# A nanobody interface with a Methanobacterium DUF2283 protein

## The starting complex

The target is a DUF2283 domain-containing protein from Methanobacterium, possibly a single domain of it, and the binder is a 126-residue nanobody. All structures and binding outcomes here are computed estimates that no experiment has tested.

Target sequence: MVVKEFEIKEHYDPIADSLYIRIIDDYEYLESIDLGENVILDFDKNHVPVALEIVDASRKLNVNPFSLKRIVEVTMQIRIKEETIKLHANLSVPVHNKQLKKPVDITAVNDVDIPQIQTNFATA

Starting nanobody: DVQLVESGGGLVQAGGSLRLSCAASGFTFSIYRMYWGRQAPGKGREWVSGIFADGDPPAYASSVKGRFTISRDNAKNTLYLQMNNLKPEDTALYYCVKLKERSIRGFGSSSDYYYWGQGTQVTVSS

Here is the predicted structure of the unmutated complex.
Amino acid sequence: MVVKEFEIKEHYDPIADSLYIRIIDDYEYLESIDLGENVILDFDKNHVPVALEIVDASRKLNVNPFSLKRIVEVTMQIRIKEETIKLHANLSVPVHNKQLKKPVDITAVNDVDIPQIQTNFATA
Amino acid sequence: DVQLVESGGGLVQAGGSLRLSCAASGFTFSIYRMYWGRQAPGKGREWVSGIFADGDPPAYASSVKGRFTISRDNAKNTLYLQMNNLKPEDTALYYCVKLKERSIRGFGSSSDYYYWGQGTQVTVSS
């Protein structure tokens, strides 16, 4: 299993209610995969996961948009195996002077012949 | 009734500039990320650039980075591509592209997952 590590940045668009998370490095977009549960995963030309979008993010995560604009930390693991794509992410958001972790866990079918890989992502 | 109408193509000398526009209708443009794609004669479709709903951050294919600039005006439902320092290899039909719902297929997989405009021809002479 190939394992890669990336630094990421996040951006929340409160008008679209869309949370975007991408690697800091430049990449060449190839395709997007809908993982379900309001999550879209982007791949580069080498089939490496490089970005993720959560649509309807405040409703999906049950987090106020003001808190989503103030995300403190994001960690994420994406594991692609022959038959599955698994995503586990944690978003740390401020609530009442404390940090609350909001997990995102998705298992999707790998029906697109993407090579097996694990990628780990963290904000700086 | 998604409609994507490109304009601004034409014939231009190498080193020249063009600005493409895409008028979008039939969906809430301001909440969707958008792409430009192109297809050179005898070749498959190629992703050129993408931009998220609020205009940030833009992304580019390596072949055009530093020369092309994607932008959008959400008040006018319009996507733009500014193309500078054009080269003969940029000759292609350029398409405005929207994902149907949150497609699971890329540019090279199937056009069934994307809405494509009719395209605007860009021809760069040497």

Numbering runs sequentially along each chain, not by an antibody scheme. Target residues are labelled as such; all others belong to the nanobody.

The nanobody sits across several target strands and their adjoining loops. In CDR1, Arg33 forms salt bridges with target Asp42 and Glu53. CDR2 covers target His11, Asp13 and Tyr20, while CDR3 reaches target Asp34, Ile40 and Val55. Tyr35, Phe107 and framework Trp47 gather around target Tyr29. Each variant is made from the running best, initially this design, and compared with it.

## Contacts at target Tyr29 and Tyr20

With Tyr35→Thr and Gly106→Arg, the nanobody is less likely to bind, by the model. Tyr35 lies against target Tyr29 and hydrogen-bonds to it, while the Gly106 backbone bonds to target Glu31. The variant has no reliable placement. Threonine may be too short, or arginine may crowd the loop.

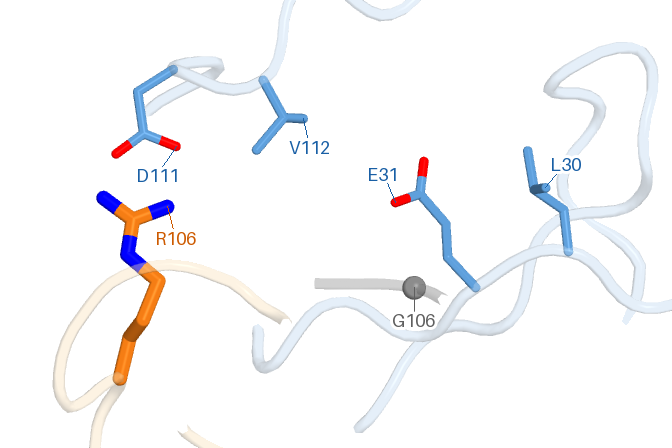
Gly106→Arg overlaid on the earlier pose near target Glu31 and Asp111, with the old residue gray, the new one orange and target residues blue. Throughout, dashed lines are the polar contacts of just the one model drawn; only those that persist from model to model count as bonds in the text.

Phe52→Tyr alone lowers the modelled likelihood of binding. Phe52 rests on target Tyr20 in CDR2, and the variant's pose is uncertain. Only a hydroxyl is added, which suggests that this spot lacks room or a partner for it.

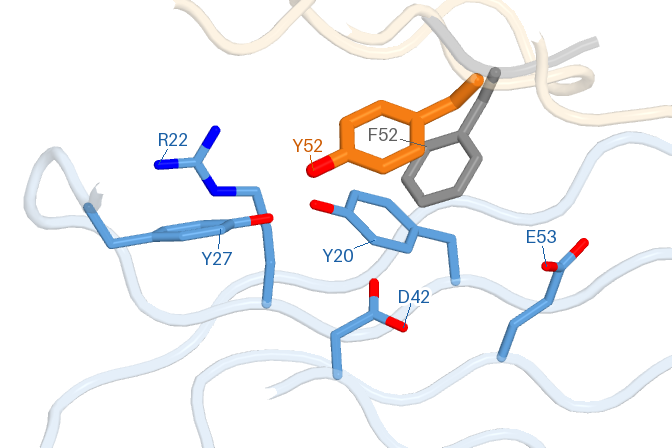
Phe52→Tyr overlaid on the earlier pose, with target Tyr20, Arg22 and Glu53.

## The CDR2 and CDR3 loops

The model rates Pro57→Phe, Leu99→Ser, Ile104→Leu and Arg105→Leu together as less likely to bind. Pro57 contacts target Tyr20 and Arg105 contacts target Val112; Ile104 only grazes the target, and Leu99 has no consistent partner. With no dependable pose, the cause cannot be assigned.

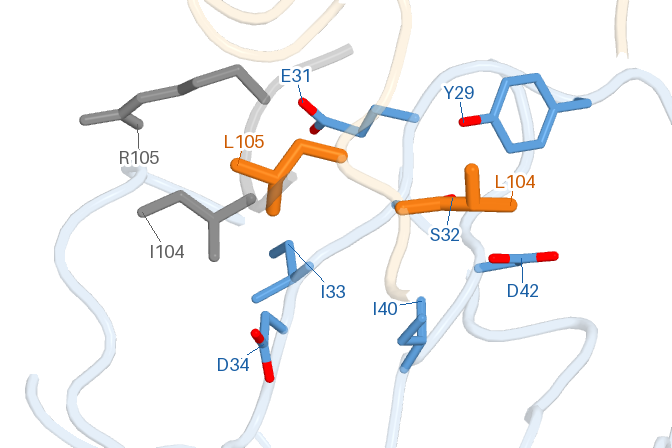
Arg105→Leu and Ile104→Leu overlaid on the earlier pose, near target Glu31, Ser32 and Ile33.

Combining Ala53→Pro, Ile104→Leu, Arg105→Leu and Phe107→Pro makes predicted binding far less likely. Ala53 lightly touches target Asp13 and Ala16, and Phe107 leans on target Tyr29. The model cannot place this variant with confidence, perhaps because the new prolines restrict the backbones of both loops.

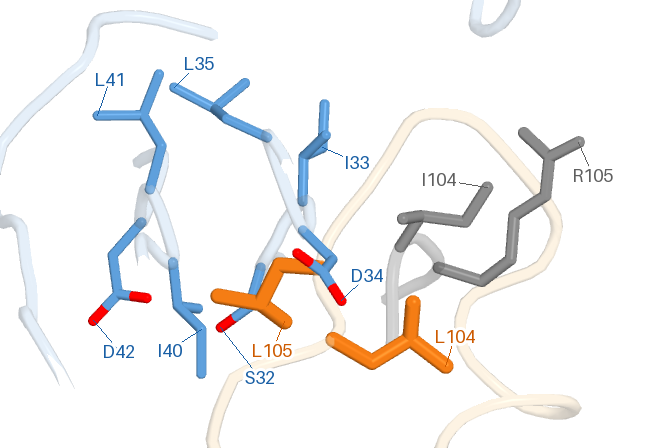
Arg105→Leu and Ile104→Leu overlaid on the earlier pose, beside target Ile33, Asp34 and Ile40.

A variant with Arg102→Gly and Tyr114→Arg is less likely to bind in the model. Arg102 stretches over target Asp34, Ile40 and Val55, a surface glycine cannot cover. Tyr114 only brushes target Tyr29. No clear pose emerges to show which mutation matters.

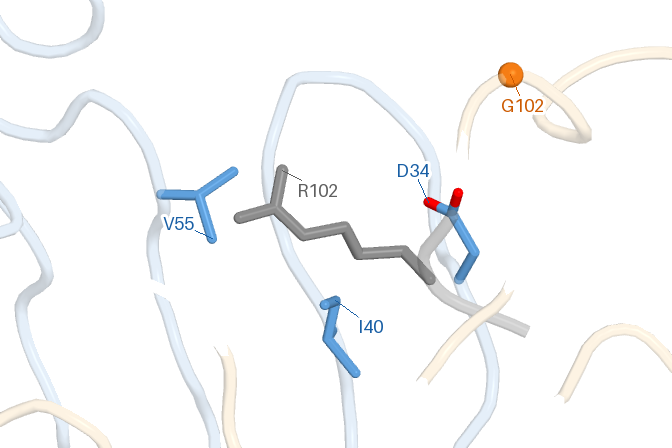
Arg102→Gly overlaid on the earlier pose, with target Asp34, Ile40 and Val55.

Asp54→Leu with Arg102→Lys also reduces the computed chance of binding, and the pose is unresolved. Asp54 sits near the like charge of target Asp13 but hydrogen-bonds to target His11. Leucine would remove both the repulsion and the bond, while lysine keeps the charge of Arg102 with a smaller tip.

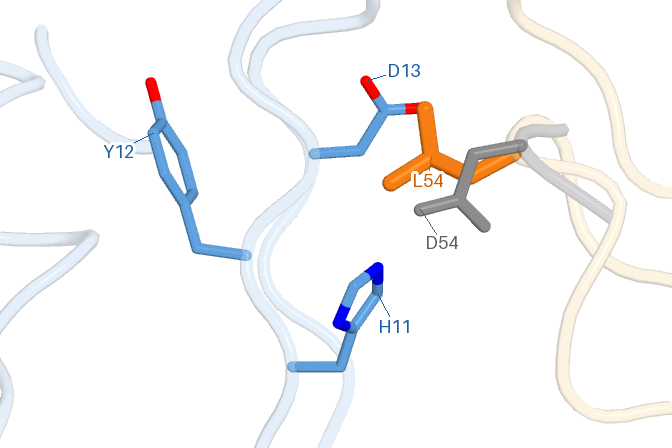
Asp54→Leu overlaid on the earlier pose, with target His11, Tyr12 and Asp13.

After Phe107→Tyr, the model finds binding less likely. The ring that meets target Tyr29 is retained, yet the variant has no trustworthy pose. The contacts do not explain why the hydroxyl is costly.

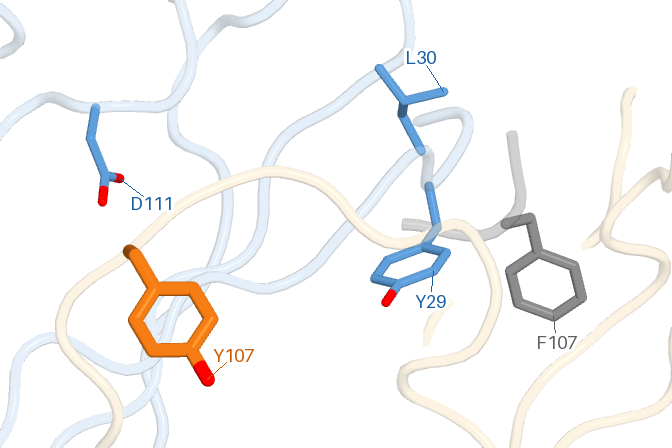
Phe107→Tyr overlaid on the earlier pose, with target Tyr29, Leu30 and Asp111.

Pro57→Asp plus Gly106→Arg is much less likely to bind, by the model, and its placement is unreliable. A charge replaces the nonpolar ring against target Tyr20. Arginine may also disfavor the backbone shape that lets Gly106 bond to target Glu31.

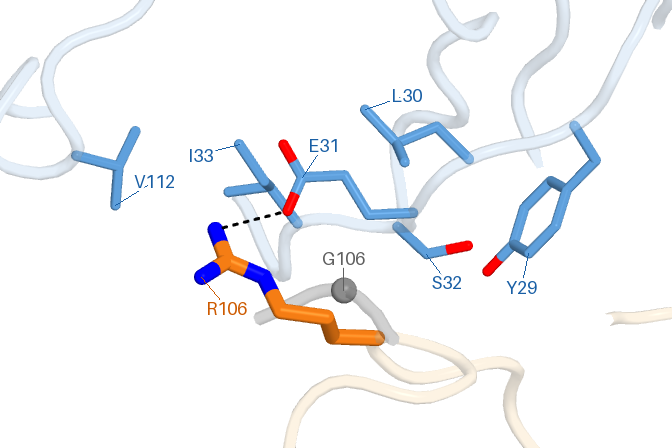
Gly106→Arg with target Tyr29, Glu31 and Val112.

Pro57→Val and Arg105→Asn leave the design less likely to bind in the model, again without a settled pose. Valine lacks the backbone constraint of the proline beside target Tyr20, and asparagine may not reach target Val112. None of the mutations so far is kept.

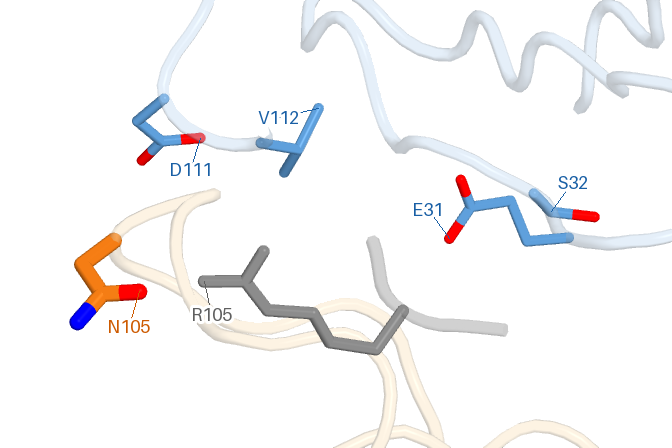
Arg105→Asn overlaid on the earlier pose, near target Glu31, Asp111 and Val112.

## CDR1 and the neighboring loops

Ser30→Lys makes the nanobody more likely to bind, by the model, and becomes the running best. Ser30 skims target Ala16, whereas the lysine has no persistent partner, so direct contacts do not explain the gain. A longer-range attraction to this acidic target surface is one possibility.

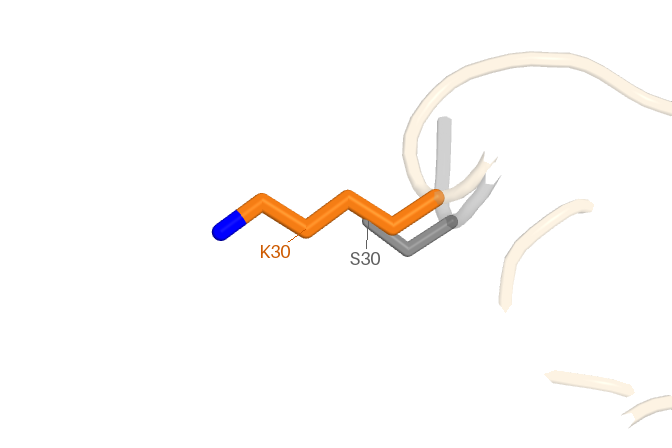
Ser30→Lys, with no target residue close enough to draw.

With Arg33→Phe, Asp54→Asn, Arg105→Gly and Gly106→His, the modelled likelihood of binding falls sharply and the pose becomes uncertain. Phenylalanine cannot replace the salt bridges to target Asp42 and Glu53, nor glycine the one Arg105 now makes with target Asp111. The bonds from Asp54 to target His11 and Gly106 to target Glu31 may also suffer.

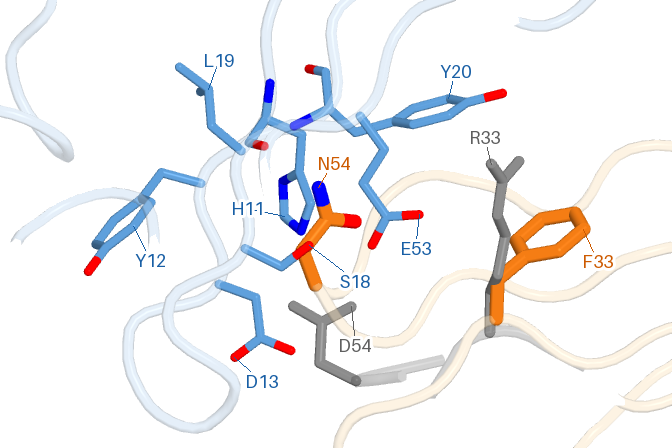
Arg33→Phe and Asp54→Asn overlaid on the earlier pose, with target His11, Asp13, Tyr20 and Glu53.

The set Ile31→Thr, Pro58→Ile, Leu99→Phe and Glu101→Tyr raises the predicted chance of binding, and all four are carried forward. Thr31 preserves the contact with target Ala16, and position 58, previously unengaged, gains a backbone hydrogen bond to target Arg22. Leu99 and Glu101 only grazed the target, but Phe99 lies against target Ser32 and Ile40, and Tyr101 covers target Ile40 and Val55.

The pose shifts, bringing Trp47 to target Leu30 and Tyr113 to target Ser32. The new rings plausibly cover an exposed nonpolar patch, and Glu101→Tyr removes an acid near target Asp34, though no mutation is tested separately.

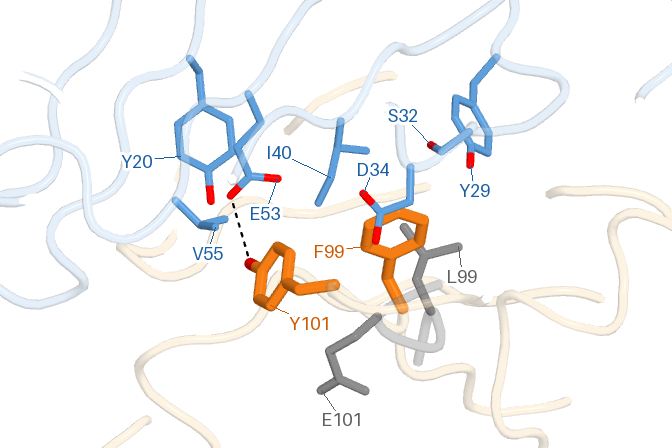
Glu101→Tyr and Leu99→Phe with target Ser32, Asp34, Ile40 and Val55.

## CDR3 and the surface around target Ser32

Tyr35→Lys, Asp54→Thr, Asp56→Pro and Tyr113→Ile give a design far less likely to bind, by the model, with no credible pose. The rings against target Tyr29 (Tyr35) and target Ser32 and Ile33 (Tyr113) are both removed. CDR2 also changes where Asp54 bonds to target His11 and Asp56 lightly touches it.

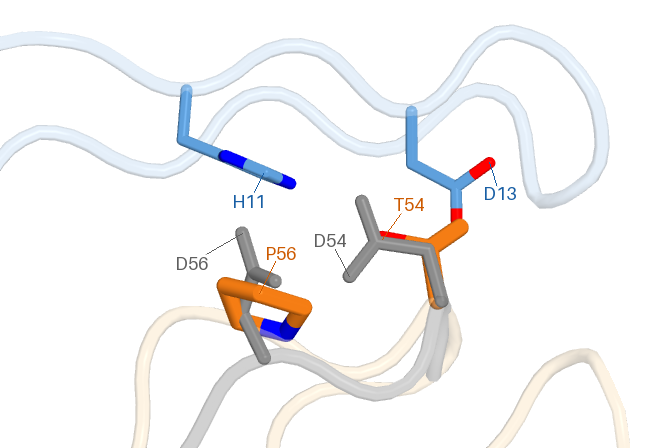
Asp54→Thr and Asp56→Pro overlaid on the earlier pose, with target His11 and Asp13.

Predicted binding is also much less likely with Asp56→Gly, Tyr101→Phe, Arg105→Gln and Tyr113→Trp. Phenylalanine could still cover target Ile40 and Val55 but lacks a hydroxyl, and tryptophan may be too bulky against target Ser32 and Ile33. Arg105, here contacting target Leu35, loses its charge. The uncertain pose leaves these possibilities open.

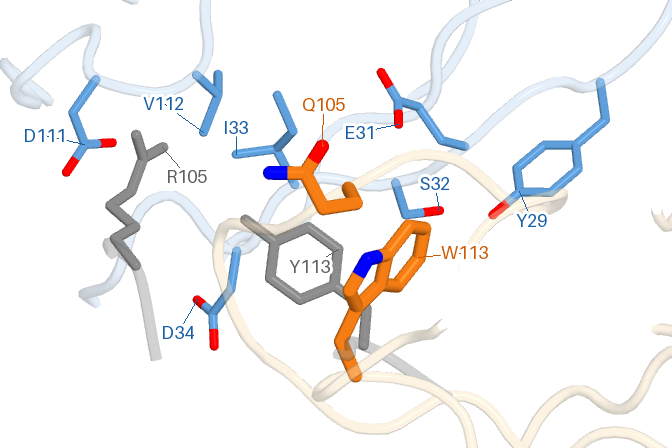
Arg105→Gln and Tyr113→Trp overlaid on the earlier pose, near target Ser32, Ile33 and Asp34.

Tyr35→His with Tyr114→Trp is less likely to bind, according to the model. His35 still meets target Tyr29, but Trp114 loses the hydrogen bonds that Tyr114 now makes to target Tyr29 and the target Ser32 backbone. As the pose shifts, Pro57 gains contact with target Tyr20, while Trp47 leaves target Leu30 and Ile58 loses its bond to target Arg22. Tyr114 may therefore help hold the nanobody's orientation.

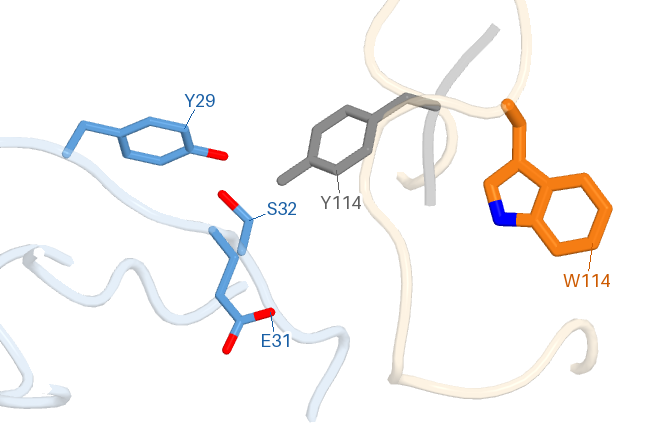
Tyr114→Trp with target Tyr29, Glu31 and Ser32.

For Thr31→Ser, Arg102→Lys, Ser103→Tyr and Tyr113→Ala, the computed likelihood of binding drops steeply and no firm pose is found. Alanine removes the ring covering target Ser32 and Ile33, and serine offers less surface to target Ala16. Positions 102 and 103 only skim target Asp34, though a tyrosine could add crowding there.

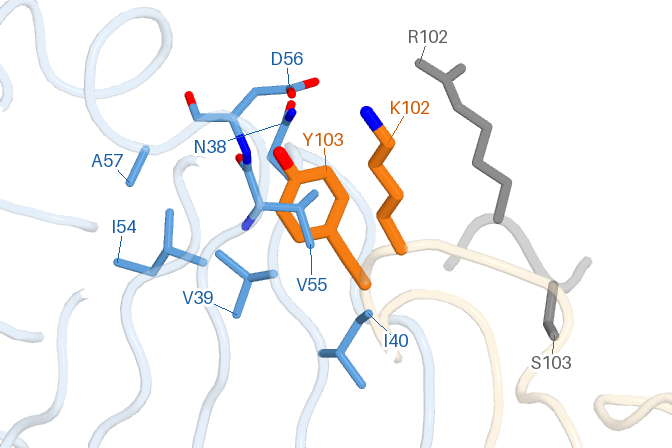
Ser103→Tyr and Arg102→Lys overlaid on the earlier pose, near target Asn38, Ile40 and Val55.

Ala53→Gly with Phe107→Asp is far more likely to bind, by the model, and becomes the running best. Gly53 grazes target Asp13 and Tyr20, where alanine grazed target Asp13 and Ala16. Phe107 no longer has a steady partner in the running best, and neither does its replacement. The gains appear elsewhere: Ile104 meets target Asn38 and Val55, and Arg105 hydrogen-bonds to the target Ala16 backbone. This suggests a rearrangement of CDR3, to which either mutation could contribute.

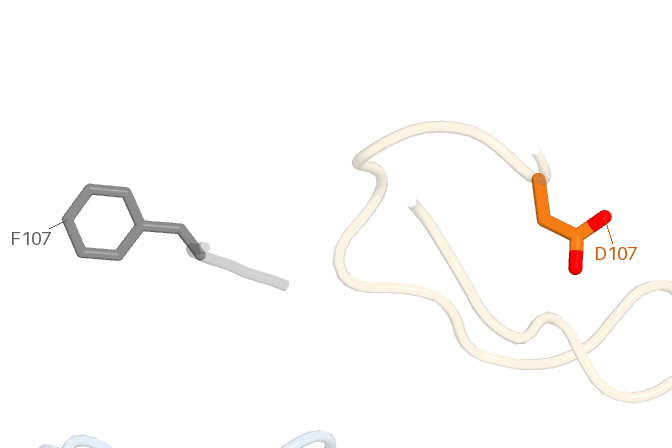
Phe107→Asp with the earlier binder overlaid on the new pose and no target residue close enough to draw.

Ala59→Met and Tyr114→Val make binding less likely in the model, and are not kept. Met59 maintains the contact with target Tyr27, but Val114 loses hold of target Tyr29 and Ser32. The pose shifts, and Trp47 again leaves target Leu30. Tyr101 loses a hydrogen bond to target Glu53 while gaining contact with target Ser32 and Asp34, and Arg102 forms a salt bridge with target Glu31. These additions apparently do not compensate.

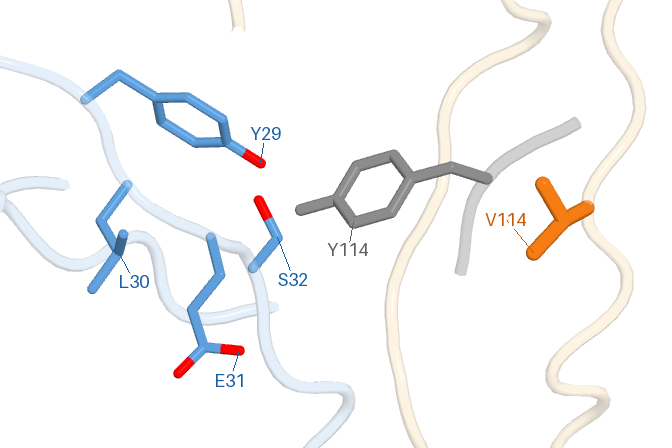
Tyr114→Val with target Tyr29, Leu30, Glu31 and Ser32.

## The resulting interface

The best design carries Ser30→Lys, Ile31→Thr, Ala53→Gly, Pro58→Ile, Leu99→Phe, Glu101→Tyr and Phe107→Asp. By the model, it is far more likely to bind than the start, and its interface is confidently predicted.

Final nanobody: DVQLVESGGGLVQAGGSLRLSCAASGFTFKTYRMYWGRQAPGKGREWVSGIFGDGDPIAYASSVKGRFTISRDNAKNTLYLQMNNLKPEDTALYYCVKFKYRSIRGDGSSSDYYYWGQGTQVTVSS

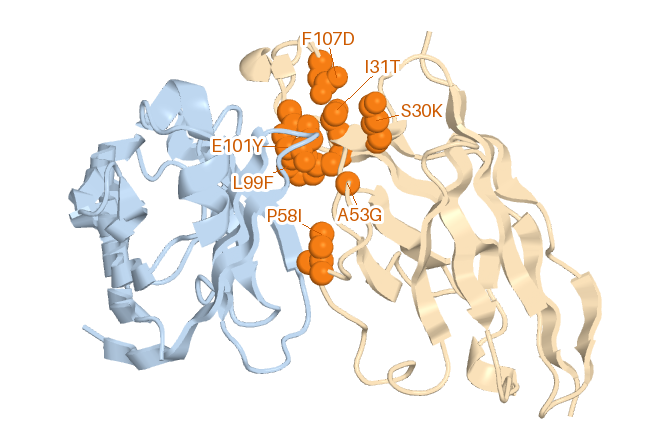
The final complex, with the target pale blue, the nanobody pale orange and side chains that differ from the start as orange spheres.

The predictions favor aromatic side chains around target Tyr29 and the adjoining strand. Tyr35 and Tyr114 both contact and hydrogen-bond to target Tyr29, Trp47 engages target Leu30, and Tyr113 lies along target Ser32 to Asp34. Phe99, Tyr101 and Ile104 supply nonpolar cover for target Ile40 and Val55, and Phe52 does the same for target Tyr20.

The target's acids call for positive or hydrogen-bonding partners: Arg33 for target Asp42 and Glu53, Lys65 for target Asp26, and Ser62 for target Glu28. Asp54 is an exception, bonding to target His11 despite the acid nearby. The model also favors lysine at position 30, which touches target Ile15 in the final complex, and the pairing of Gly53 with Asp107.

The predictions argue against tyrosine at position 52 and, in the starting pose, at 107. Every variant that replaces Arg33, Tyr35, Asp54, Pro57, Arg102, Arg105, Gly106, Tyr113 or Tyr114 is also modelled as less likely to bind, although each carries other mutations too. These residues are sensible to retain, particularly Tyr114, whose replacements in the later designs coincide with lost hydrogen bonds and a shifted pose.